# A helical minibinder against a HEAT repeat protein

Let's begin with the starting design, a helical minibinder of 85 residues. It was modelled against a largely helical surface of its target, a HEAT repeat domain-containing protein from Candidatus Micrarchaeota.

Here is the starting binder: SITAEEVLESMSEEERAQVEAAAEILAKYWLLEDEEEYEEEYGFEYNEELEDEALDVLLSFRKQGKIPQLAAVAIIDLAYEEILA

And here is the target, possibly a single domain of the full protein: MSSAIGLKKDKLTAELKDADKRIKLARKGDYIALLKFIDNNSVSPEDKYSSILELLKITNSRQVGFRGLEYLISCINSKYSEEERMDRMRTMLKEIISQQLNSPMVRKAALAELETIG

In silico complex, binder last:
Amino acid sequence: MSSAIGLKKDKLTAELKDADKRIKLARKGDYIALLKFIDNNSVSPEDKYSSILELLKITNSRQVGFRGLEYLISCINSKYSEEERMDRMRTMLKEIISQQLNSPMVRKAALAELETIG
Amino acid sequence: SITAEEVLESMSEEERAQVEAAAEILAKYWLLEDEEEYEEEYGFEYNEELEDEALDVLLSFRKQGKIPQLAAVAIIDLAYEEILA
Repeated sequence: MSSAIGLKKDKLTAELKDADKRIKLARKGDYIALLKFIDNNSVSPEDKYSSILELLKITNSRQVGFRGLEYLISCINSKYSEEERMDRMRTMLKEIISQQLNSPMVRKAALAELETIG
Repeated sequence: SITAEEVLESMSEEERAQVEAAAEILAKYWLLEDEEEYEEEYGFEYNEELEDEALDVLLSFRKQGKIPQLAAVAIIDLAYEEILA
């Protein structure tokens, strides 16, 4: 039996009656998982920041990307003095803008925020 | 944090209508990413230009300072809840 993944998929499809609903549930699950990760007090703020930044470099989910960007911005605003925030914000935003695999909408939002900083 | 409702209440009726219409489009496309069932259930097709224009509306209000960055997601989430109601 070479397809344990296939067997597991068949069980989920039978439970949902519609194969396309499984894909929808998986994408919703990614967003919910992000929210739970942000709320997990066992993960240091530094680990949350770096993990979410790496996620934003590769995610093509607009919802995950937009919420993650919001989180990174709030982290910088809460952690650093006014003098330090601008440089750190620019660095983070430029990293996201420079990616090719993430959502174009996330890059557009990051660019707009960079322009607002001036 | 400021709520989506508080931001929308602070706007003129014309501004609020623009923001709510844009947020509805984004909620449909971003929160209902499974396109085949989405198109059948909600009666429209994905349009990249419409999505882009809707995002431009929200980002324009963000640039004017009328929508804090953290509130934009909340406004989209509120539109999603309205669609599902």

In the middle of the interface, the binder's Trp30, from helix 2, and Ala72, Val73 and Ile76, from helix 5, gathered around the target's Phe66. The binder's helix 4 laid Leu55 and Leu59 along the target's Met105, Lys108, Ala109 and Ala112. Salt bridges surrounded this patch, joining binder Glu51 to target Arg62, binder Asp52 and Asp56 to target Lys108, and binder Asp77 to target Arg67.

Every structure here was predicted, and every effect came from comparing computed interfaces rather than from measurement. All mutations were in the binder, and each mutant was built on and compared with the best design so far, which I'll call the reference.

## Around the target's Arg62

The first mutant changed Trp30 to Gln, and its predicted binding was weaker. The tryptophan had rested against the target's Arg62 and Phe66, and with glutamine the binder could not be placed reliably. An indole offers a broad, flat face to both an arginine and an aromatic ring, and a small polar amide was probably a poor substitute.

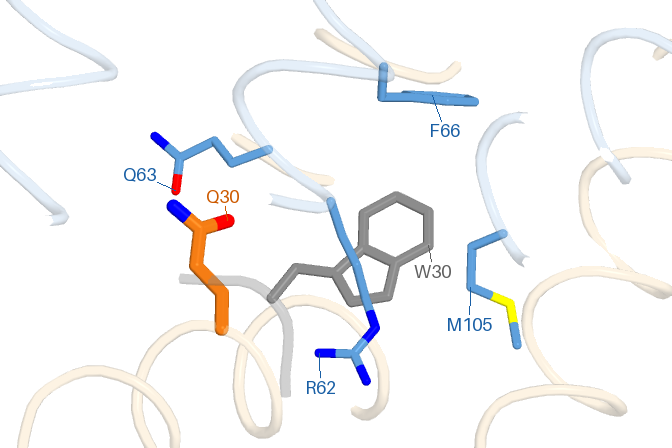
Trp30 to Gln overlaid on the reference pose, with the old side chain gray, the new one orange, and target Arg62, Gln63, Phe66 and Met105 blue. Only one of the repeated predictions is pictured each time, with dashes for its possible hydrogen bonds; the description keeps to bonds found in a majority of the models.

Next came Glu36 to Asn with Glu51 to Lys, a pair predicted to bind worse. Glu36, in helix 3, had sat near the like-charged target Asp20, while Glu51, in helix 4, had bridged to target Arg62 and touched target Met105. No dependable pose emerged. A lysine facing an arginine may have outweighed any relief at position 36, though the two effects were not separated.

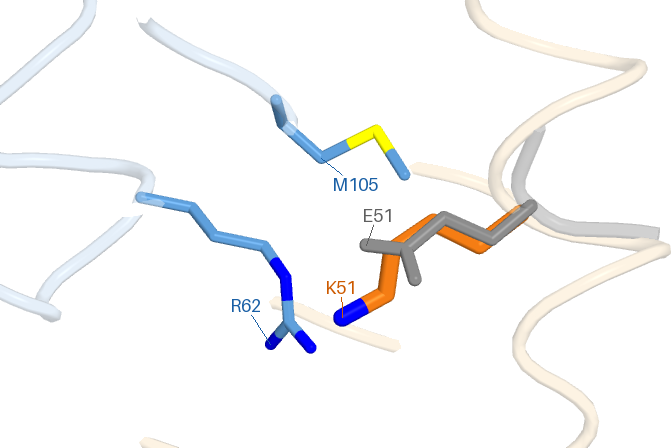
Glu51 to Lys overlaid on the reference pose, beside target Arg62 and Met105.

Changing Glu33 to Leu and the binder's own Arg62 to Val weakened predicted binding. Glu33 had reached from a loop to hydrogen bond with the backbone of target Arg62, and the binder's arginine, in helix 4, had paired with target Glu113. The mutant's placement was uncertain, but neither hydrocarbon side chain could have supplied those polar interactions.

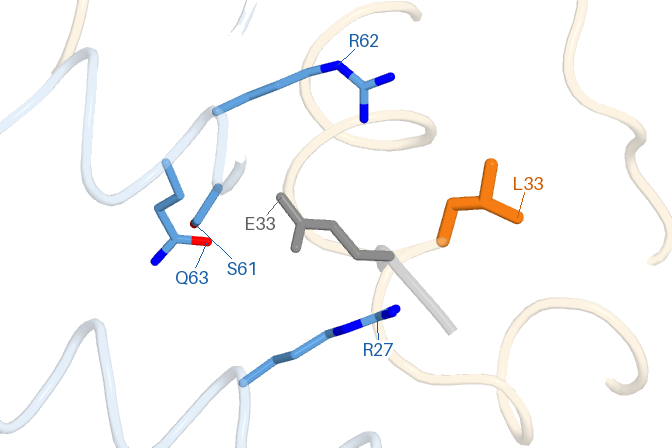
Glu33 to Leu laid onto the reference pose, with target Arg27, Ser61, Arg62 and Gln63.

## Along helices 4 and 5

With Leu55 to Lys and Val73 to Leu, the binder was predicted to bind worse. Leu55 had leaned on the target's Met105 and Lys108, and Val73 on the target's Phe66, Arg67 and Glu70. There was no trustworthy new pose to inspect. A positive charge beside target Lys108 could have been responsible, as could extra bulk under helix 5.

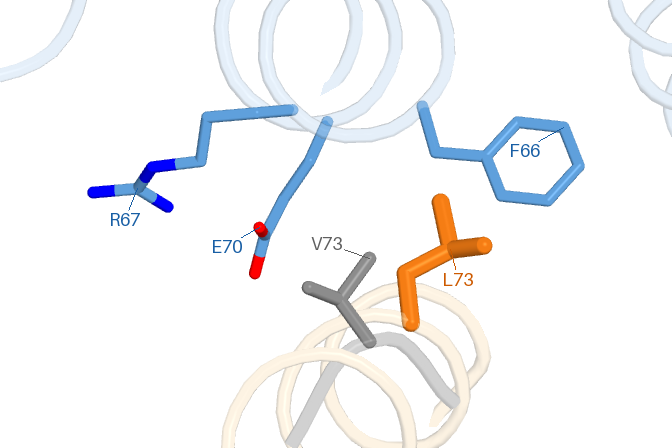
Val73 to Leu among target Phe66, Arg67 and Glu70.

Now take Asp77 to Ile on its own, for which predicted binding was weaker. The aspartate in helix 5 had formed a salt bridge with target Arg67, and the mutant found no well-defined placement. Presumably isoleucine gave up that interaction without supplying a useful one in return.

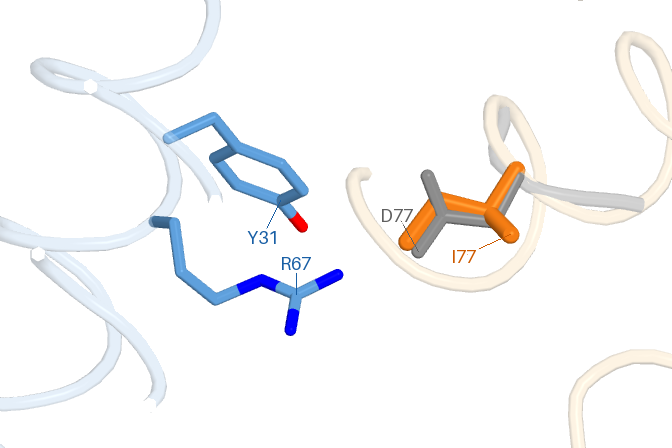
Asp77 to Ile superimposed on the reference pose, near target Tyr31 and Arg67.

A mutant combining Glu36 to Tyr with Leu55 to Lys was predicted to bind worse. It removed the acid near target Asp20, but also replaced the leucine lying against target Met105 and Lys108, and its pose was unresolved. Two weaker mutants now shared Lys55, which cast suspicion on a charge there, although that mutation was never tested alone.

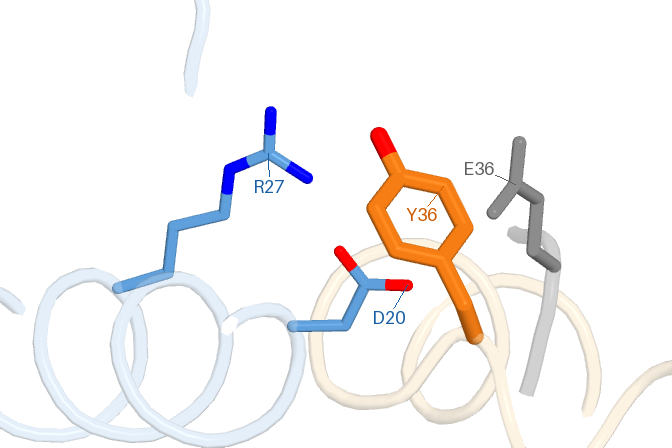
Glu36 to Tyr overlaid on the reference pose, with target Asp20 and Arg27.

## Between the target's Arg62 and Met105

What about Glu51 to Gln alone? Predicted binding was weaker. Glutamine has nearly the shape of the glutamate that had lain against target Arg62 and Met105, but it lacks the charge for a salt bridge. The complex could not be modelled with confidence, yet so conservative a swap suggested that the charge itself mattered.

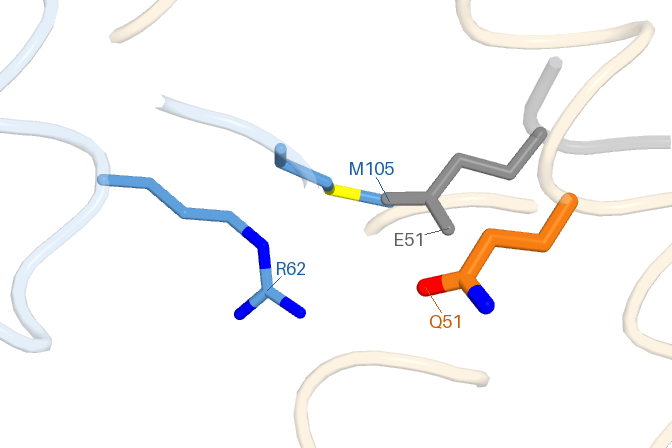
Glu51 to Gln next to target Arg62 and Met105.

Glu51 to Val gave a design predicted to bind worse, again without a reliable pose. Valine is short, branched and uncharged. It might in principle have suited target Met105, but it could not replace the ionic link to target Arg62.

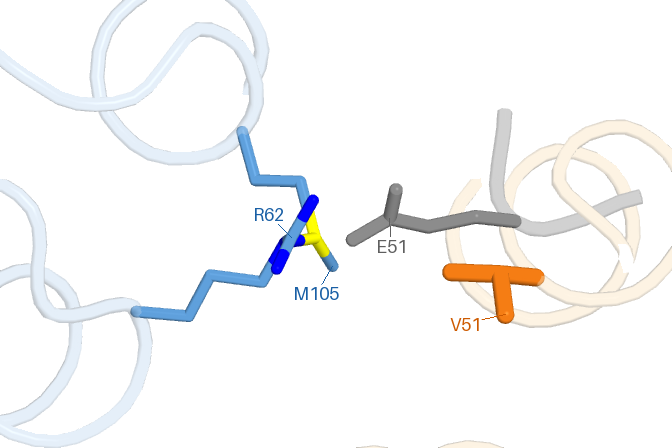
Glu51 to Val facing target Arg62 and Met105.

When Leu31 to Phe accompanied Glu51 to Pro, predicted binding was weaker. The binder's Leu31, in helix 2, had made no consistent contact with the target, and the mutant's arrangement was unclear. Proline was the likelier cause, since it removed the bridge to target Arg62 and may also have disturbed helix 4. The starting design was still the reference.

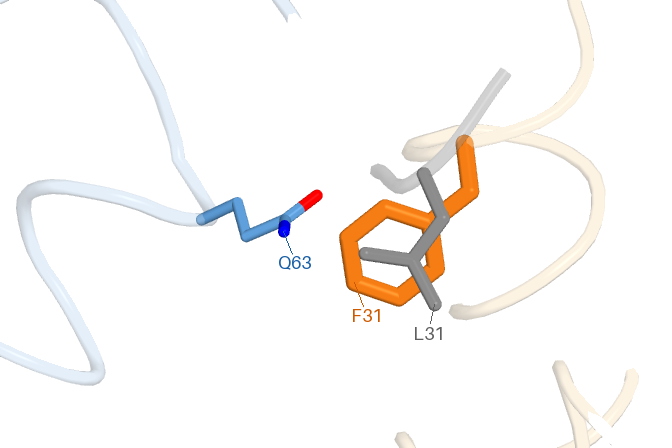
Leu31 to Phe laid onto the reference pose, near target Gln63.

## Helix 5 and the loops

The next mutant carried Leu32 to Tyr and Asp77 to Phe, and it was predicted to bind better. Binder position 32, in helix 2, had no lasting target contact before or after. Position 77 traded its salt bridge with target Arg67 for packing against target Tyr31. Elsewhere, the binder's Trp30 gained a backbone hydrogen bond with target Gln63, and its Val73 lost contact with target Arg67.

The meeting of two aromatic rings may have provided what isoleucine had not, though I can't exclude a contribution from Tyr32. Both mutations were carried forward in the new reference.

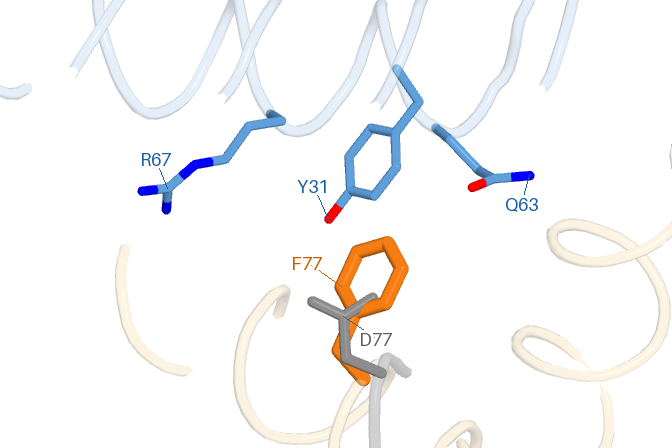
Asp77 to Phe with target Tyr31, Gln63 and Arg67.

Four mutations then came together: Glu51 to Ala, Asp56 to Gln, Leu70 to Lys and Phe77 to Tyr. Predicted binding was much weaker. The two acids had tied helix 4 to target Arg62 and Lys108, the loop residue Leu70 had touched target Ser74, and Phe77 had met target Tyr31. Losing two salt bridges was a plausible cause, but without a credible pose the blame could not be divided.

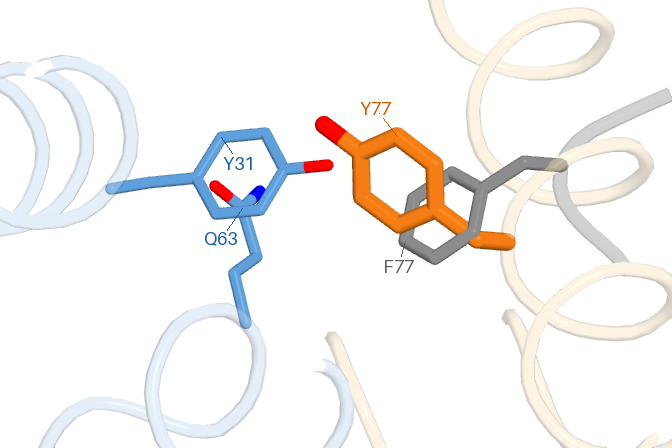
Phe77 to Tyr beside target Tyr31 and Gln63.

The combination of Glu33 to Asp, Glu51 to Gln, Leu70 to Gln and Ala71 to Leu was predicted to bind far worse. In this reference, Glu33 hydrogen bonded to target Ser61 and engaged both the backbone and the charge of target Arg62, so the shorter aspartate may not have reached. Gln51 had already been unfavorable alone. The mutant also replaced the leucine against target Ser74 and enlarged a helix 5 residue that had no regular target contact. Its placement remained uncertain.

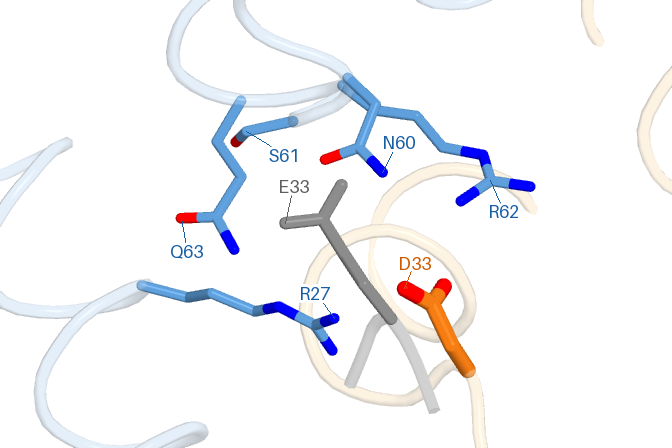
Glu33 to Asp overlaid on the reference pose, with target Arg27, Asn60, Ser61, Arg62 and Gln63.

For Glu33 to Arg, Asp34 to Asn, Asp52 to Asn and Leu70 to Val, predicted binding was far weaker. Notice that each of these acids had held a positive partner on the target: Arg62, Lys24 and Lys108, respectively. The mutant lost all three charges, put a positive residue where Glu33 had faced an arginine, and shortened the side chain beside target Ser74. No clear pose resulted, and a poorer match of charges seemed the likeliest reason.

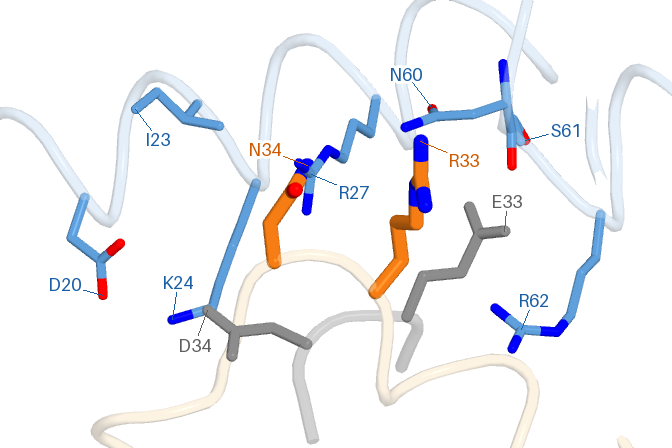
Glu33 to Arg and Asp34 to Asn laid onto the reference pose, near target Asp20, Lys24, Arg27, Ser61 and Arg62.

## Across the target's Phe66 and Met105

Now consider Leu55 to Phe, Gln69 to Pro, Val73 to Ala and Tyr80 to Lys, which together made predicted binding stronger. Phe55 kept the leucine's contacts with target Met105 and Lys108 and extended to target Phe66 and Ala109. Ala73 stayed against target Phe66, touched target Arg67, and made backbone hydrogen bonds with target Gln63 and Glu70. In the loop, Pro69 lay on target Ile73 as the glutamine had. Lys80, in helix 5, just grazed target Gln63, where the tyrosine had made no stable contact.

The whole binder also shifted. Its Trp30 now packed against target Gln63 and Met105 but lost the backbone hydrogen bond, and its Ala72 met target Phe66. Its Glu33 and Asp34 stopped packing against target Arg62 and Lys24, respectively. A larger residue on helix 4 and a smaller one on helix 5 may have let it settle more snugly, but no single mutation could claim the credit. All four entered the reference.

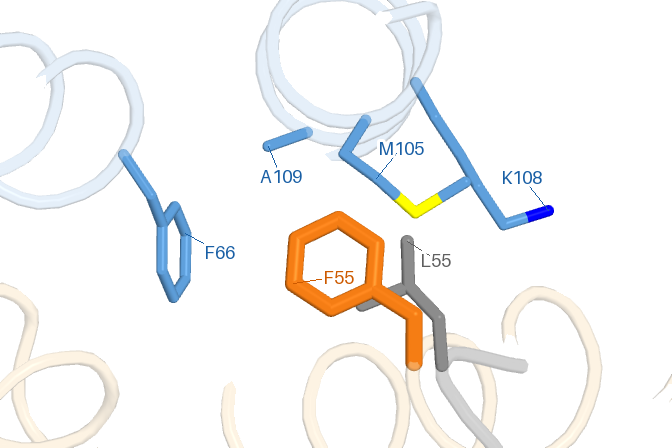
Leu55 to Phe amid target Phe66, Met105, Lys108 and Ala109.

A mutant with Glu33 to Asn, Phe55 to Trp, Leu70 to Arg and Lys80 to Arg was predicted to bind much worse. Glu33 had been hydrogen bonding to target Ser61 and to the backbone of target Arg62 and Gln63. Leu70 had rested on target Glu70 and Ser74, while Lys80 had only brushed the target. Asparagine may have been too short, or tryptophan too large for the space beside target Phe66, but the pose was too uncertain to tell.

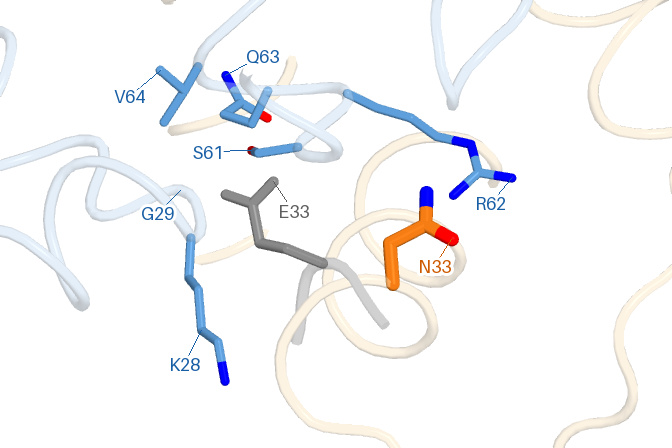
Glu33 to Asn superimposed on the reference pose, with target Gly29, Ser61, Arg62 and Gln63.

## Helix 5 beside the target's Tyr31 and Glu70

Then came Phe77 to Asp alone, and predicted binding was far stronger. The phenylalanine had lain against the target's Tyr31 and Ile32. The aspartate still touched that tyrosine and added a hydrogen bond to it. Meanwhile the binder's Trp30 regained its backbone hydrogen bond with target Gln63, its Lys80 hydrogen bonded to the same glutamine, and its Leu70 reached target Tyr71. This mutant became the reference.

You'll recall that aspartate was the starting residue here, paired then with target Arg67. In the shifted pose it apparently suited a different partner, which suggests that the best residue at a position can depend on how the rest of the binder sits.

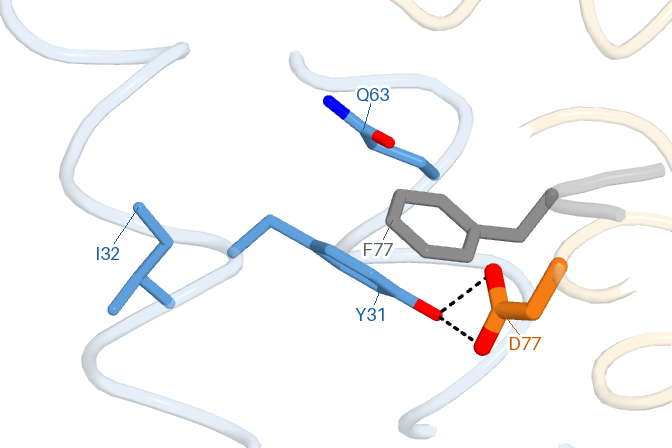
Phe77 to Asp with target Tyr31, Ile32 and Gln63.

Together, Asp34 to Asn, Asp56 to Ser, Leu59 to Met and Ala73 to Asn produced a design predicted to bind far worse. Position 34 merely exchanged a glancing contact with target Lys24 for one with target Arg27. Ser56 lost the salt bridge to target Lys108, Met59 moved from the target's Lys108 and Ala109 to its Phe66 and Ala112, and the binder's Lys63 lost a bridge to target Glu115. Asn73 packed against target Glu70 but lacked alanine's backbone hydrogen bond to it. Helix 4 may have loosened while helix 5 became crowded.

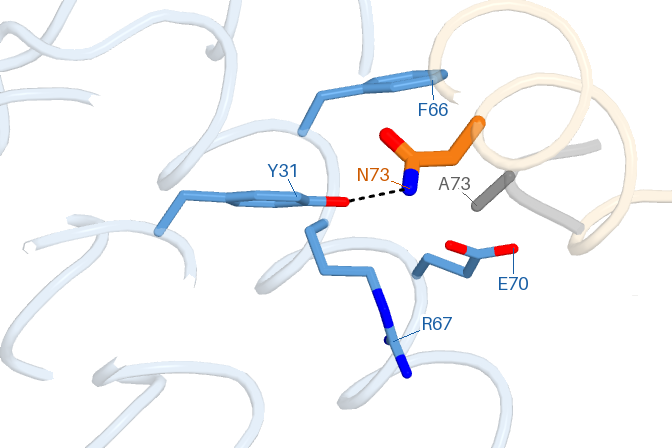
Ala73 to Asn among target Tyr31, Phe66, Arg67 and Glu70.

With Asp77 to Pro, predicted binding became much weaker. Proline hardly reached target Tyr31 and lost the hydrogen bond to it. Some new packing appeared at binder positions 70, 73 and 80, but Trp30 left target Met105, Leu59 left target Ala109, and Leu70 lost its backbone hydrogen bond with target Glu70. Proline has no backbone amide hydrogen, so it may also have distorted helix 5 and unsettled these more distant contacts.

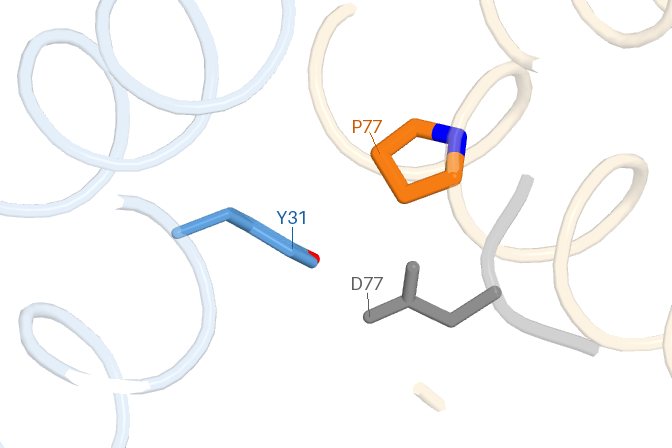
Asp77 to Pro opposite target Tyr31.

Pairing Glu35 to Lys with Ala73 to Thr gave a mutant predicted to bind far worse. Position 35, in a loop, had no persistent target contact in either form. Thr73 kept alanine's contacts and even added packing and a hydrogen bond with target Glu70. However, the binder's Glu33 stopped packing against target Ser61, its Lys63 lost target Glu115, and its Leu70 lost target Tyr71. The local contacts did not explain the outcome. Perhaps the branched side chain nudged the binder out of place, or the charge reversal acted at a distance.

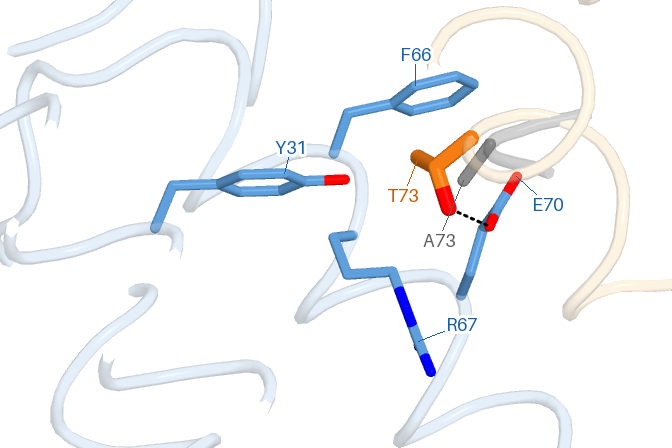
Ala73 to Thr with target Tyr31, Phe66, Arg67 and Glu70.

## The interface as a whole

The best design overall was the reference produced by Phe77 to Asp. It was predicted to bind far better than the starting design, with a confidently modelled interface. It retained Leu32 to Tyr, Leu55 to Phe, Gln69 to Pro, Val73 to Ala and Tyr80 to Lys, while position 77 had returned to aspartate.

Here is its sequence: SITAEEVLESMSEEERAQVEAAAEILAKYWLYEDEEEYEEEYGFEYNEELEDEAFDVLLSFRKQGKIPPLAAAAIIDLAKEEILA

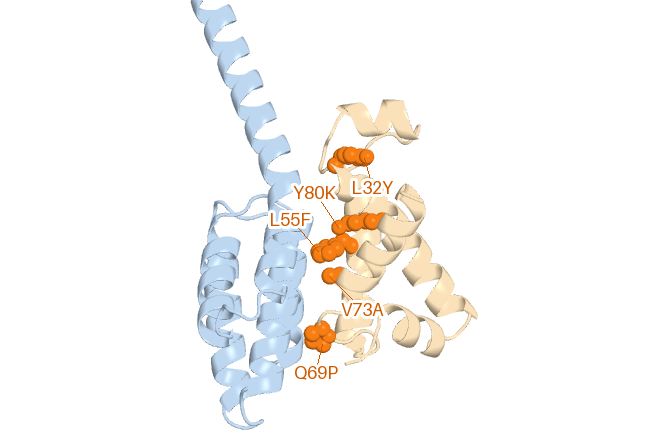
The whole final complex, with the target pale blue, the binder pale orange, and side chains that differ from the start as orange spheres.

So what did this target want from a binder? The predictions favored a nonpolar center around the target's Phe66 and Met105, with aromatic residues at binder positions 30 and 55, supported by Leu59, Ala72 and Ile76. They favored a small residue at 73, and a loop with Pro69 and Leu70 lying along the neighboring target helix. The preferences at 55, 59, 69, 70 and 73 came only from combined mutations and were therefore less certain, and positions 72 and 76 were never varied.

Around that center, the predictions favored acids on the binder: Glu33 at the target's Ser61 and Arg62, Glu51 at its Arg62, Asp52 and Asp56 at its Lys108, and, in the final pose, Asp77 at its Tyr31. The binder's basic Arg62, Lys63 and Lys80 met the target's Glu113, Glu115 and Gln63, respectively.

The clearest things to avoid were replacing the ring at position 30 with a small polar group, removing the charge at 51, and putting isoleucine or proline at 77. More tentatively, the predictions argued against lysine at 55, anything larger than alanine at 73, and stripping away the acids that faced the target's arginines and lysines.